# Shaping a minibinder for a helix-turn-helix DNA binding domain protein

Target, a helix-turn-helix DNA binding domain protein: MTPRAGDLVKVRDPFDRRRRIVARVDRVVRSQTAANVRDVLVLEGIDGTFGMRDVVEILGEPTHEETPAAFEALRVLWTASARQVAEHLNISISAARRQLKTLEGRGVVTSRRVTGYSDWGRMTTITEYMLTPAYAKAEVLETIPQMIDELGPYEARRAAMQYGITHEEYLTAKESKRWEDR

Starting binder, 66 residues: RSRRRNSLIAHILVEFIREELVENGNPRKARRLLRILEPFARRPRQRSLRRLARDMERFYREYVRR

In silico complex, binder last:
């Protein structure tokens, strides 16, 4: 099956072919060079284009019954370490880490290394897990009016940009709150 | 207002505080953002956000001591 706009895809990173990128297809573009006509992908929030050979997998949307409990934990916690997920679910840290790794392999969850605090009170590098931006975008859109109210318009726009929310989408979300408040 | 939206906003603030403090070297802006985060610690049934705000205040204090 050929990727189409709106599909969630896993692609090879062109700068590190062992690395994978998960993103939604923004559009498929016919690219014509002197020697070739090929379809290429433009992915939401990712610079550049990707060839069809770069596509490793077209991902389905996760279902509740097929999804590890850590997914729901992240919908509540938003970002969390494996320890925080384990505490939320009342399971071992090892079990939480395994669930998070499964979700990361499916492209539903991403992780990053950040400077934070361990439970022992020491400033250290920890791994935080969060939903891949493509899965988080709808929730961020719904939250924009509250973000403007609580953070101010500059910080709300800054946050929206991180989740691939266009200027037009942002303005629409902002005005929805105004109509709902009347 | 949903508890998930409050968690979202609080975690966005934490990310911005870290960025301003560590990456941009702007402790005054980081402090202003920390003040916005503080009311989340006082909301009922938000124990995780209380811990988050407390941890970020401690992180700020220890980082600026240098």
């Amino acid at each position: 099956m050929t990727p189409r706009a709106g599909d969630l895809v896993k692609v090879r990173d062109p700068f590190d072919r062992r690395r994978r990128i998960v993103a939604r297809v923004d559009r498929v573009v016919r690219s014509q060079t002197a020697a070739n006509v090929r379809d290429v992908l433009v992915l939401e929030g990712i610079d550049g284009t990707f060839g069809m050979r770069d596509v490793v997998e077209i991902l389905g949307e996760p279902t509740h019954e097929e999804t590890p409990a850590a997914f729901e934990a992240l919908r509540v916690l938003w970002t969390a370490s494996a320890r925080q997920v384990a505490e939320h679910l009342n399971i071992s840290i090892s079990a939480a880490r395994r669930q998070l790794k499964t979700l990361e392999g499916r492209g539903v969850v991403t992780s990053r290394r950040v400077t934070g605090y361990s439970d022992w009170g020491r400033m250290t590098t920890i791994t935080e897990y969060m939903l891949t931006p493509a899965y988080a975008k709808a929730e961020v859109l719904e939250t924009i009016p509250q973000m403007i109210d609580e953070l101010g318009p500059y910080e709300a726009r800054r946050a929206a940009m991180q989740y691939g929310i266009t200027h037009e989408e942002y303005l629409t979300a902002k005005e929805s709150k105004r109509w709902e408040d009347r | 207002r949903s508890r998930r939206r409050n968690s979202l906003i609080a975690h966005i603030l934490v990310e911005f505080i870290r960025e301003e403090l560590v990456e941009n070297g702007n402790p005054r802006k980081a402090r202003r953002l920390l003040r916005i985060l503080e009311p989340f610690a006082r909301r009922p049934r938000q124990r995780s956000l209380r811990r988050l705000a407390r941890d970020m205040e401690r992180f700020y204090r220890e980082y600026v001591r240098r």

The site combined a largely nonpolar patch (Trp78, Thr143, Met147, Leu151), charged neighbors (Arg112, Glu150, Glu155, Arg158) and a strand bearing Tyr117. The binder laid its first helix across the patch, its second beside the two glutamates and its third against the strand. All structures and binding effects described here were predicted by computer, not measured.

Each step was compared with the working design, the best sequence up to that point.

## The nonpolar patch and its charged rim

The first step changed the binder's Ile12 to Trp, Leu13 to Tyr and Phe40 to Tyr, with a large predicted loss. Ile12 had rested on the target's Ala159 and Leu13 on Leu151, while Phe40 had grazed Glu150. The variant had no reliable bound pose. Larger rings may have crowded the patch, although no single replacement could be blamed.

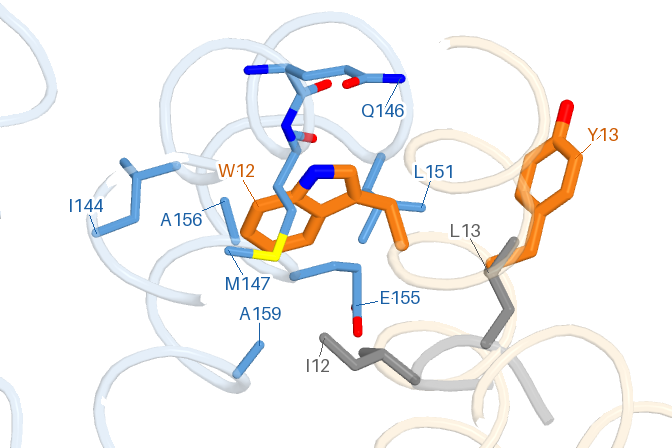
Ile12 to Trp and Leu13 to Tyr, laid onto the earlier pose near target Met147, Leu151 and Ala159, with old side chains gray, new ones orange and target residues blue. Dashes in these pictures mark polar contacts in a single prediction; the text goes by what most predictions agree on, which may be fewer bonds.

Changing Phe40 to Pro alone, in the second helix, made the binder less likely to bind, by the model. The light touch on the target's Glu150 disappeared, and farther away the binder's Phe59 left Tyr117 as Asp55 settled against it. Proline lacks a backbone amide hydrogen, so it may have disturbed the helix as well as removing the ring.

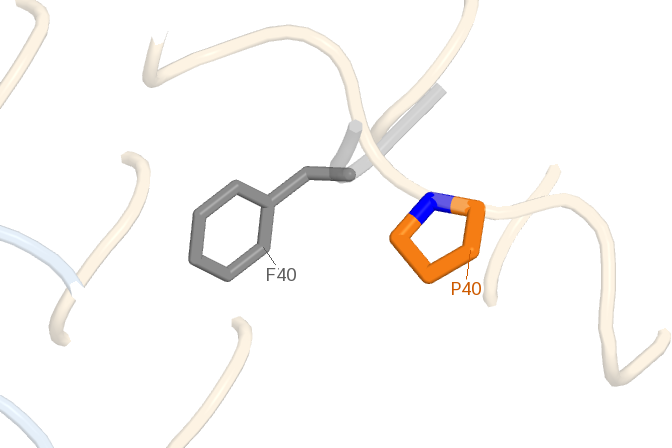
Phe40 to Pro, with the old binder laid onto the new pose and no target residue near enough to draw.

Replacing the binder's Glu15 with Tyr left predicted binding about level. Glutamate had formed a salt bridge from the first helix to the target's Arg112. Tyrosine hydrogen-bonded to that arginine and lay against both it and Gln162, apparently an even exchange. The working design kept Glu15.

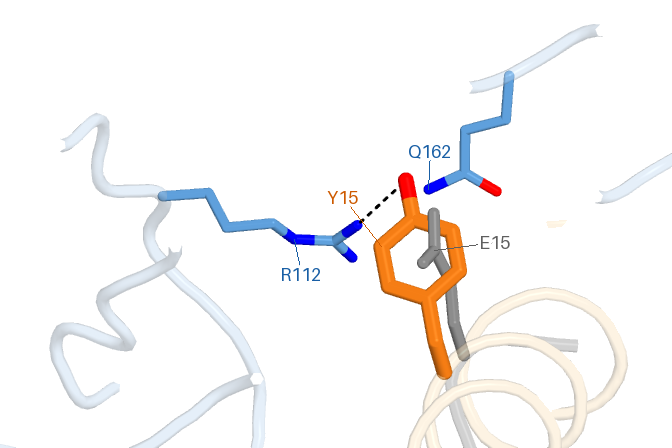
Glu15 to Tyr beside target Arg112 and Gln162.

A variant combining Ser7 to Asp, Leu8 to Lys and Glu20 to Lys, all in the first helix, underperformed badly in silico. Ser7 had hydrogen-bonded to the backbone of the target's Val76, Leu8 had nestled among Trp78, Glu139, Val140 and Thr143, and Glu20 had paired with Arg158. No dependable pose remained. Burying a lysine and facing an arginine with another positive charge were both plausible costs, but they were not separated.

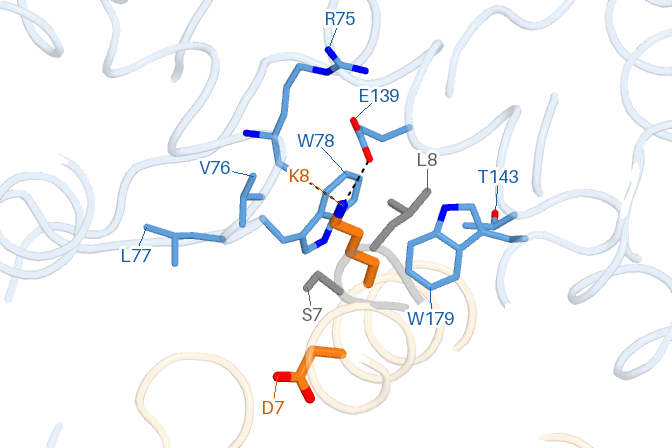
Leu8 to Lys and Ser7 to Asp near target Val76, Trp78, Glu139 and Thr143.

## The second and third helices

Shortening the binder's Ile36 to Ala produced a predicted loss. Isoleucine had only brushed the target's Glu150 and Leu151, and alanine made no lasting contact. A new hydrogen bond from the binder's Arg58 to the Gly121 backbone did not compensate. The larger side chain may have helped to support the helices around the patch.

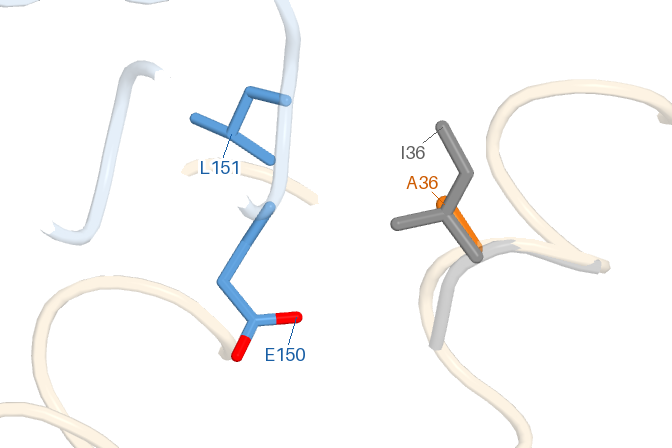
Ile36 to Ala near target Glu150 and Leu151.

Arg58 to Tyr, in the binder's third helix, made little difference in silico and was not kept. Like arginine, tyrosine leaned on the target's Tyr117, and it added packing and a backbone hydrogen bond at Gly121. However, salt bridges from the binder's Arg5 to Glu142 and Arg18 to Glu128 were lost, as was Phe59's contact with Met123. These changes seemed to cancel.

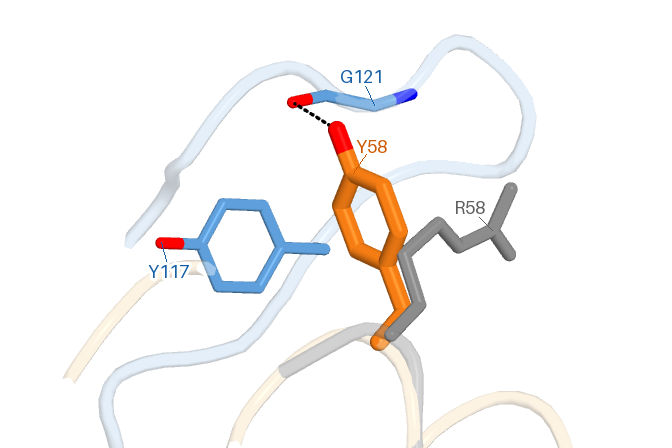
Arg58 to Tyr against target Tyr117 and Gly121.

## Along the first helix

Exchanging the binder's Glu15 for Ile gave a predicted gain, and Ile15 entered the working design. The salt bridge to the target's Arg112 gave way to faint contacts with Thr79, Arg112 and Gln162, which hardly explained the result. An exposed salt bridge can be worth little, because both partners must shed water to form it. Yet removing the charge was evidently not enough, since tyrosine had brought no gain.

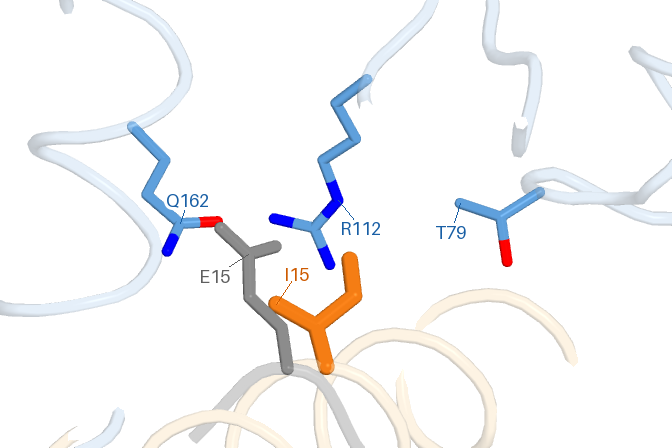
Glu15 to Ile near target Thr79, Arg112 and Gln162.

With Leu8 changed to Ala, the binder outperformed the working design in silico, and this replacement was also kept. Leucine had touched the target's Trp78, Val140 and Thr143, whereas alanine reached only Trp78. The binder's Ile12 shifted from Ala159 onto Trp78 and Val140, and Arg5 gained a hydrogen bond to Gln146, although His11 lost its bond to the Leu77 backbone and Arg18 left Val114. The small, helix-favoring alanine may have let the helix seat differently, with Ile12 taking over some of the packing.

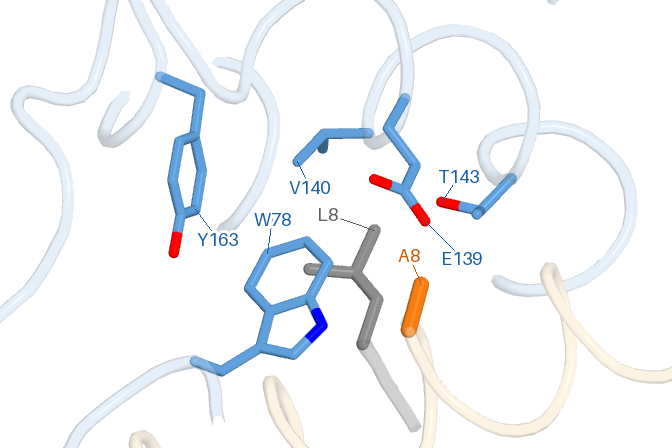
Leu8 to Ala among target Trp78, Val140 and Thr143.

A steep predicted loss followed when Arg5 to Gln, His11 to Val and Ile12 to Thr were made together. Arg5 had contacted the target's Thr143 and Gln146, His11 had lain on Trp78, and Ile12 had packed among Trp78, Val140 and Met147. The model could no longer place the binder with confidence. Threonine brought a hydroxyl into a greasy position, and both it and valine form helices poorly, but any of the replacements could have contributed.

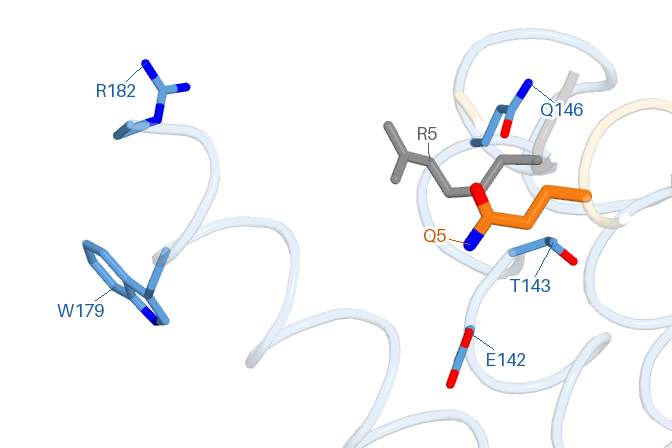
Arg5 to Gln near target Glu142, Thr143, Gln146 and Arg182.

The combination of Arg1 to Ala, Ser7 to Asn and Ser48 to His was more likely to bind, by the model, and became the working design. None of the old residues had a persistent target contact by then. Asn7 hydrogen-bonded to the backbone of the target's Val76, Ala1 skimmed Glu139, and His48 stayed clear. Nearby, the binder's Arg4 settled on Arg75 and Val76, and His11 regained its bond to Leu77. Arg5 moved away from the like-charged Arg182 but lost Gln146, and Ile12 left Val140. Firmer anchoring to the target backbone was a reasonable explanation, though Asn7 was never tested alone.

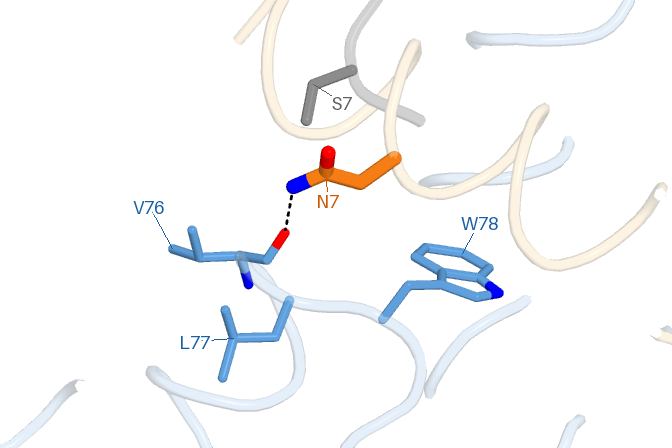
Ser7 to Asn beside target Val76, Leu77 and Trp78.

## The third helix and sites across the interface

Leu49 to Ile, in the binder's third helix, led to a predicted loss. Neither residue held a contact with the target, and the binder even gained hydrogen bonds from Arg5 to Gln146 and His11 to Thr79, so the contacts offered no explanation. Isoleucine branches close to the backbone and may have suited the helix less well.

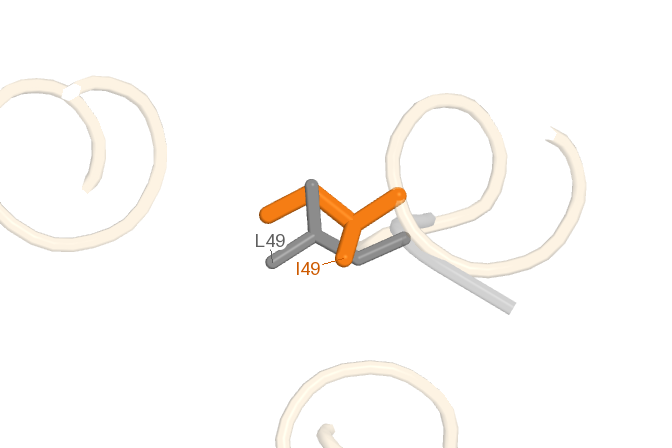
Leu49 to Ile, with no target residue near enough to draw.

The binder also underperformed in silico when Asp55 was changed to Pro. Aspartate had packed against the target's Tyr117, which proline scarcely reached. Despite added contacts from Arg5 and His11, the binder's Arg4 slipped off Arg75 and Val76, and Arg18 lost its hydrogen bond to the Thr115 backbone. A proline within the third helix could have distorted the surface facing the strand.

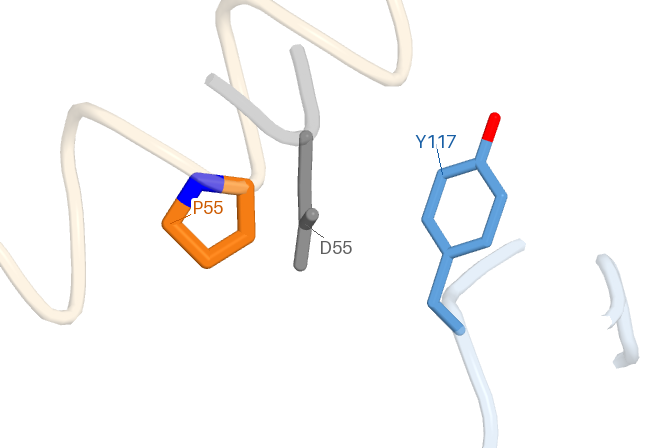
Asp55 to Pro beside target Tyr117.

Making Asn6 to Lys, Pro27 to Val and Asp55 to Gln together left the binder much less likely to bind, by the model. Lys6 traded asparagine's hydrogen bond to the target's Gln146 for a salt bridge to Glu150, and Gln55 met Tyr117 only lightly. Position 27, in the second helix, stayed out of contact. The binder's Ile12 gained Met147, but Arg4 lost its packing and Phe40 left Glu150. Whichever replacement was responsible, the new salt bridge did not rescue the combination.

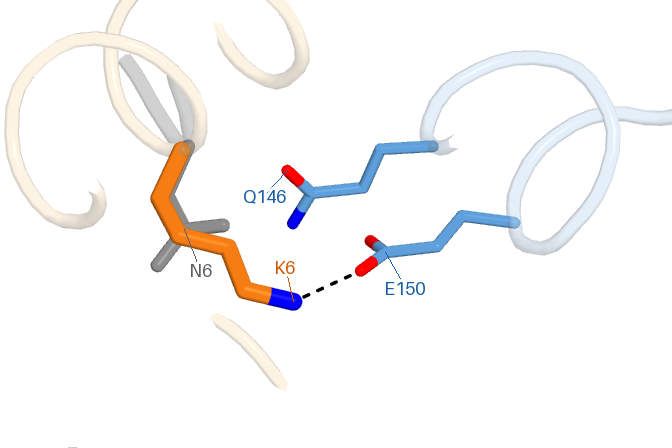
Asn6 to Lys near target Gln146 and Glu150.

Leu13 to Ala, Asp55 to Gln and Val64 to Leu jointly gave a predicted loss. Ala13 retained little of leucine's hold on the target's Leu151, although the binder's Ile36 moved onto that residue. Gln55 grazed Gln84 and Tyr117, and position 64 remained away from the target. Arg4 shifted from Arg75 and Val76 to Glu139, and Phe40 again left Glu150. Thinner packing at both Leu151 and Tyr117 was a likely cause, with the shares unknown.

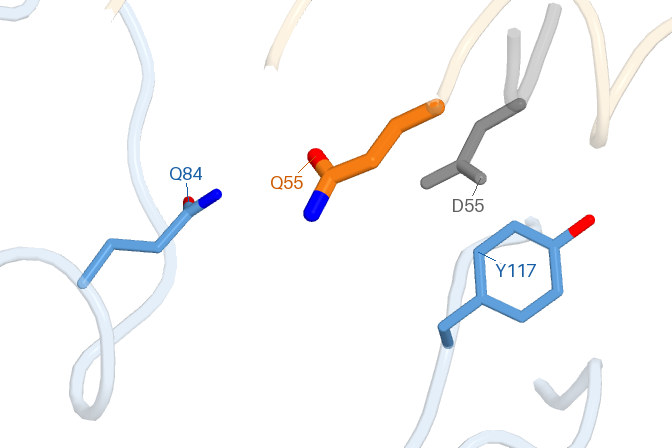
Asp55 to Gln near target Gln84 and Tyr117.

A step combining Arg5 to Gln, Leu49 to Ile and Arg50 to Gln also fell short in silico. Gln5 preserved arginine's packing on the target's Thr143, and positions 49 and 50 made no regular contact before or after. The binder's Arg51 lost a hydrogen bond to the Ser118 backbone. Since Ile49 had been unfavorable alone, the result said little about either glutamine.

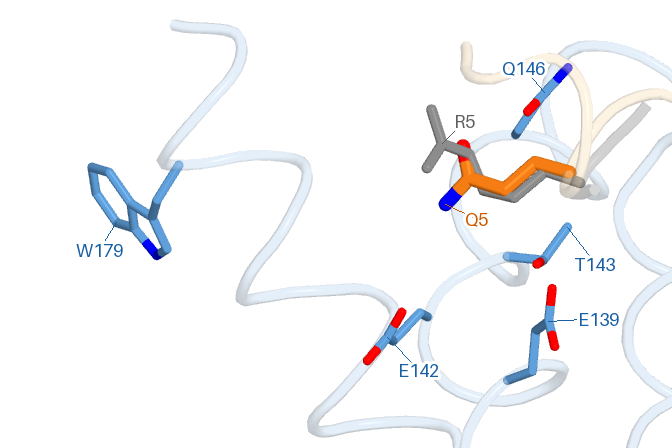
Arg5 to Gln near target Glu142, Thr143 and Gln146.

Changing the binder's Ile15 to Gln brought no clear predicted gain or loss, so isoleucine stayed. Glutamine hydrogen-bonded to the target's Gln162, where isoleucine had only brushed that residue and Arg112, while the binder's Phe59 lost its packing on Tyr117. The position apparently accepted either a polar or a nonpolar neutral side chain of moderate size.

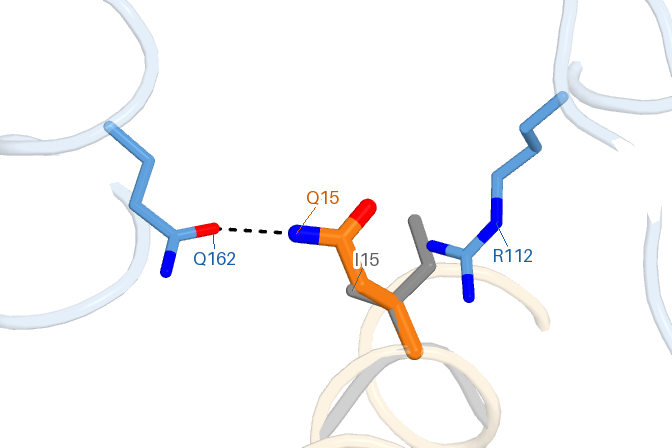
Ile15 to Gln beside target Arg112 and Gln162.

## The assembled interface

The best design carried Arg1 to Ala, Ser7 to Asn, Leu8 to Ala, Glu15 to Ile and Ser48 to His. It had a confidently modelled interface and far outperformed the starting binder in silico.

Its sequence was: ASRRRNNAIAHILVIFIREELVENGNPRKARRLLRILEPFARRPRQRHLRRLARDMERFYREYVRR

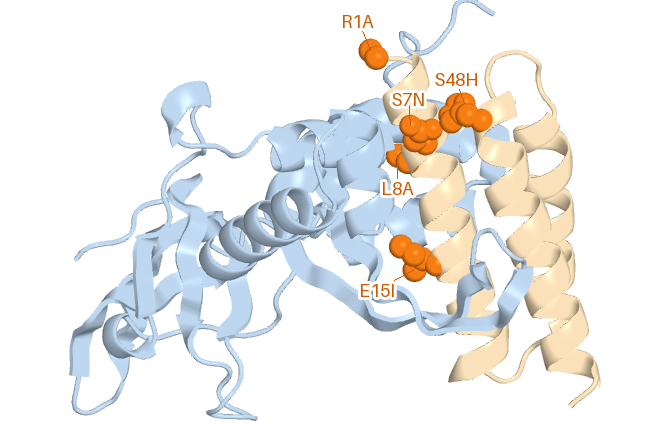
The whole final complex, with the target pale blue, the binder pale orange and side chains that differ from the start shown as orange spheres.

The predictions favored a first helix with a small residue at position 8, against the target's Trp78, and nonpolar side chains alongside it. In the best design, Ile9, Ile12 and Leu13 covered the patch from Trp78 to Leu151, and Phe16 lay on Glu155, Arg158 and Ala159. Position 15 did best with a medium-sized, uncharged residue.

Around this center, the favored design used the binder's Asn6 to hydrogen-bond to Gln146, and Asn7 and His11 to engage the target backbone. Its charges complemented the rim, with Glu19 and Glu20 facing Arg158, Lys29 facing Glu155 and Arg43 facing Glu150. From the third helix, Asp55, Arg58, Phe59 and Glu62 gathered around the target's Tyr117. Several of these positions were never varied, so their roles rested on the modelled structure alone.

The predictions argued against proline at binder positions 40 and 55, alanine at 36 and isoleucine at 49. Less certainly, because the replacements came in groups, they disfavored lysine at 8 or 20, bulky rings at 12 and 13, threonine at 12 and alanine at 13. Overall, they favored well-fitted nonpolar packing on intact helices, and an extra hydrogen bond or salt bridge was no guarantee of a gain.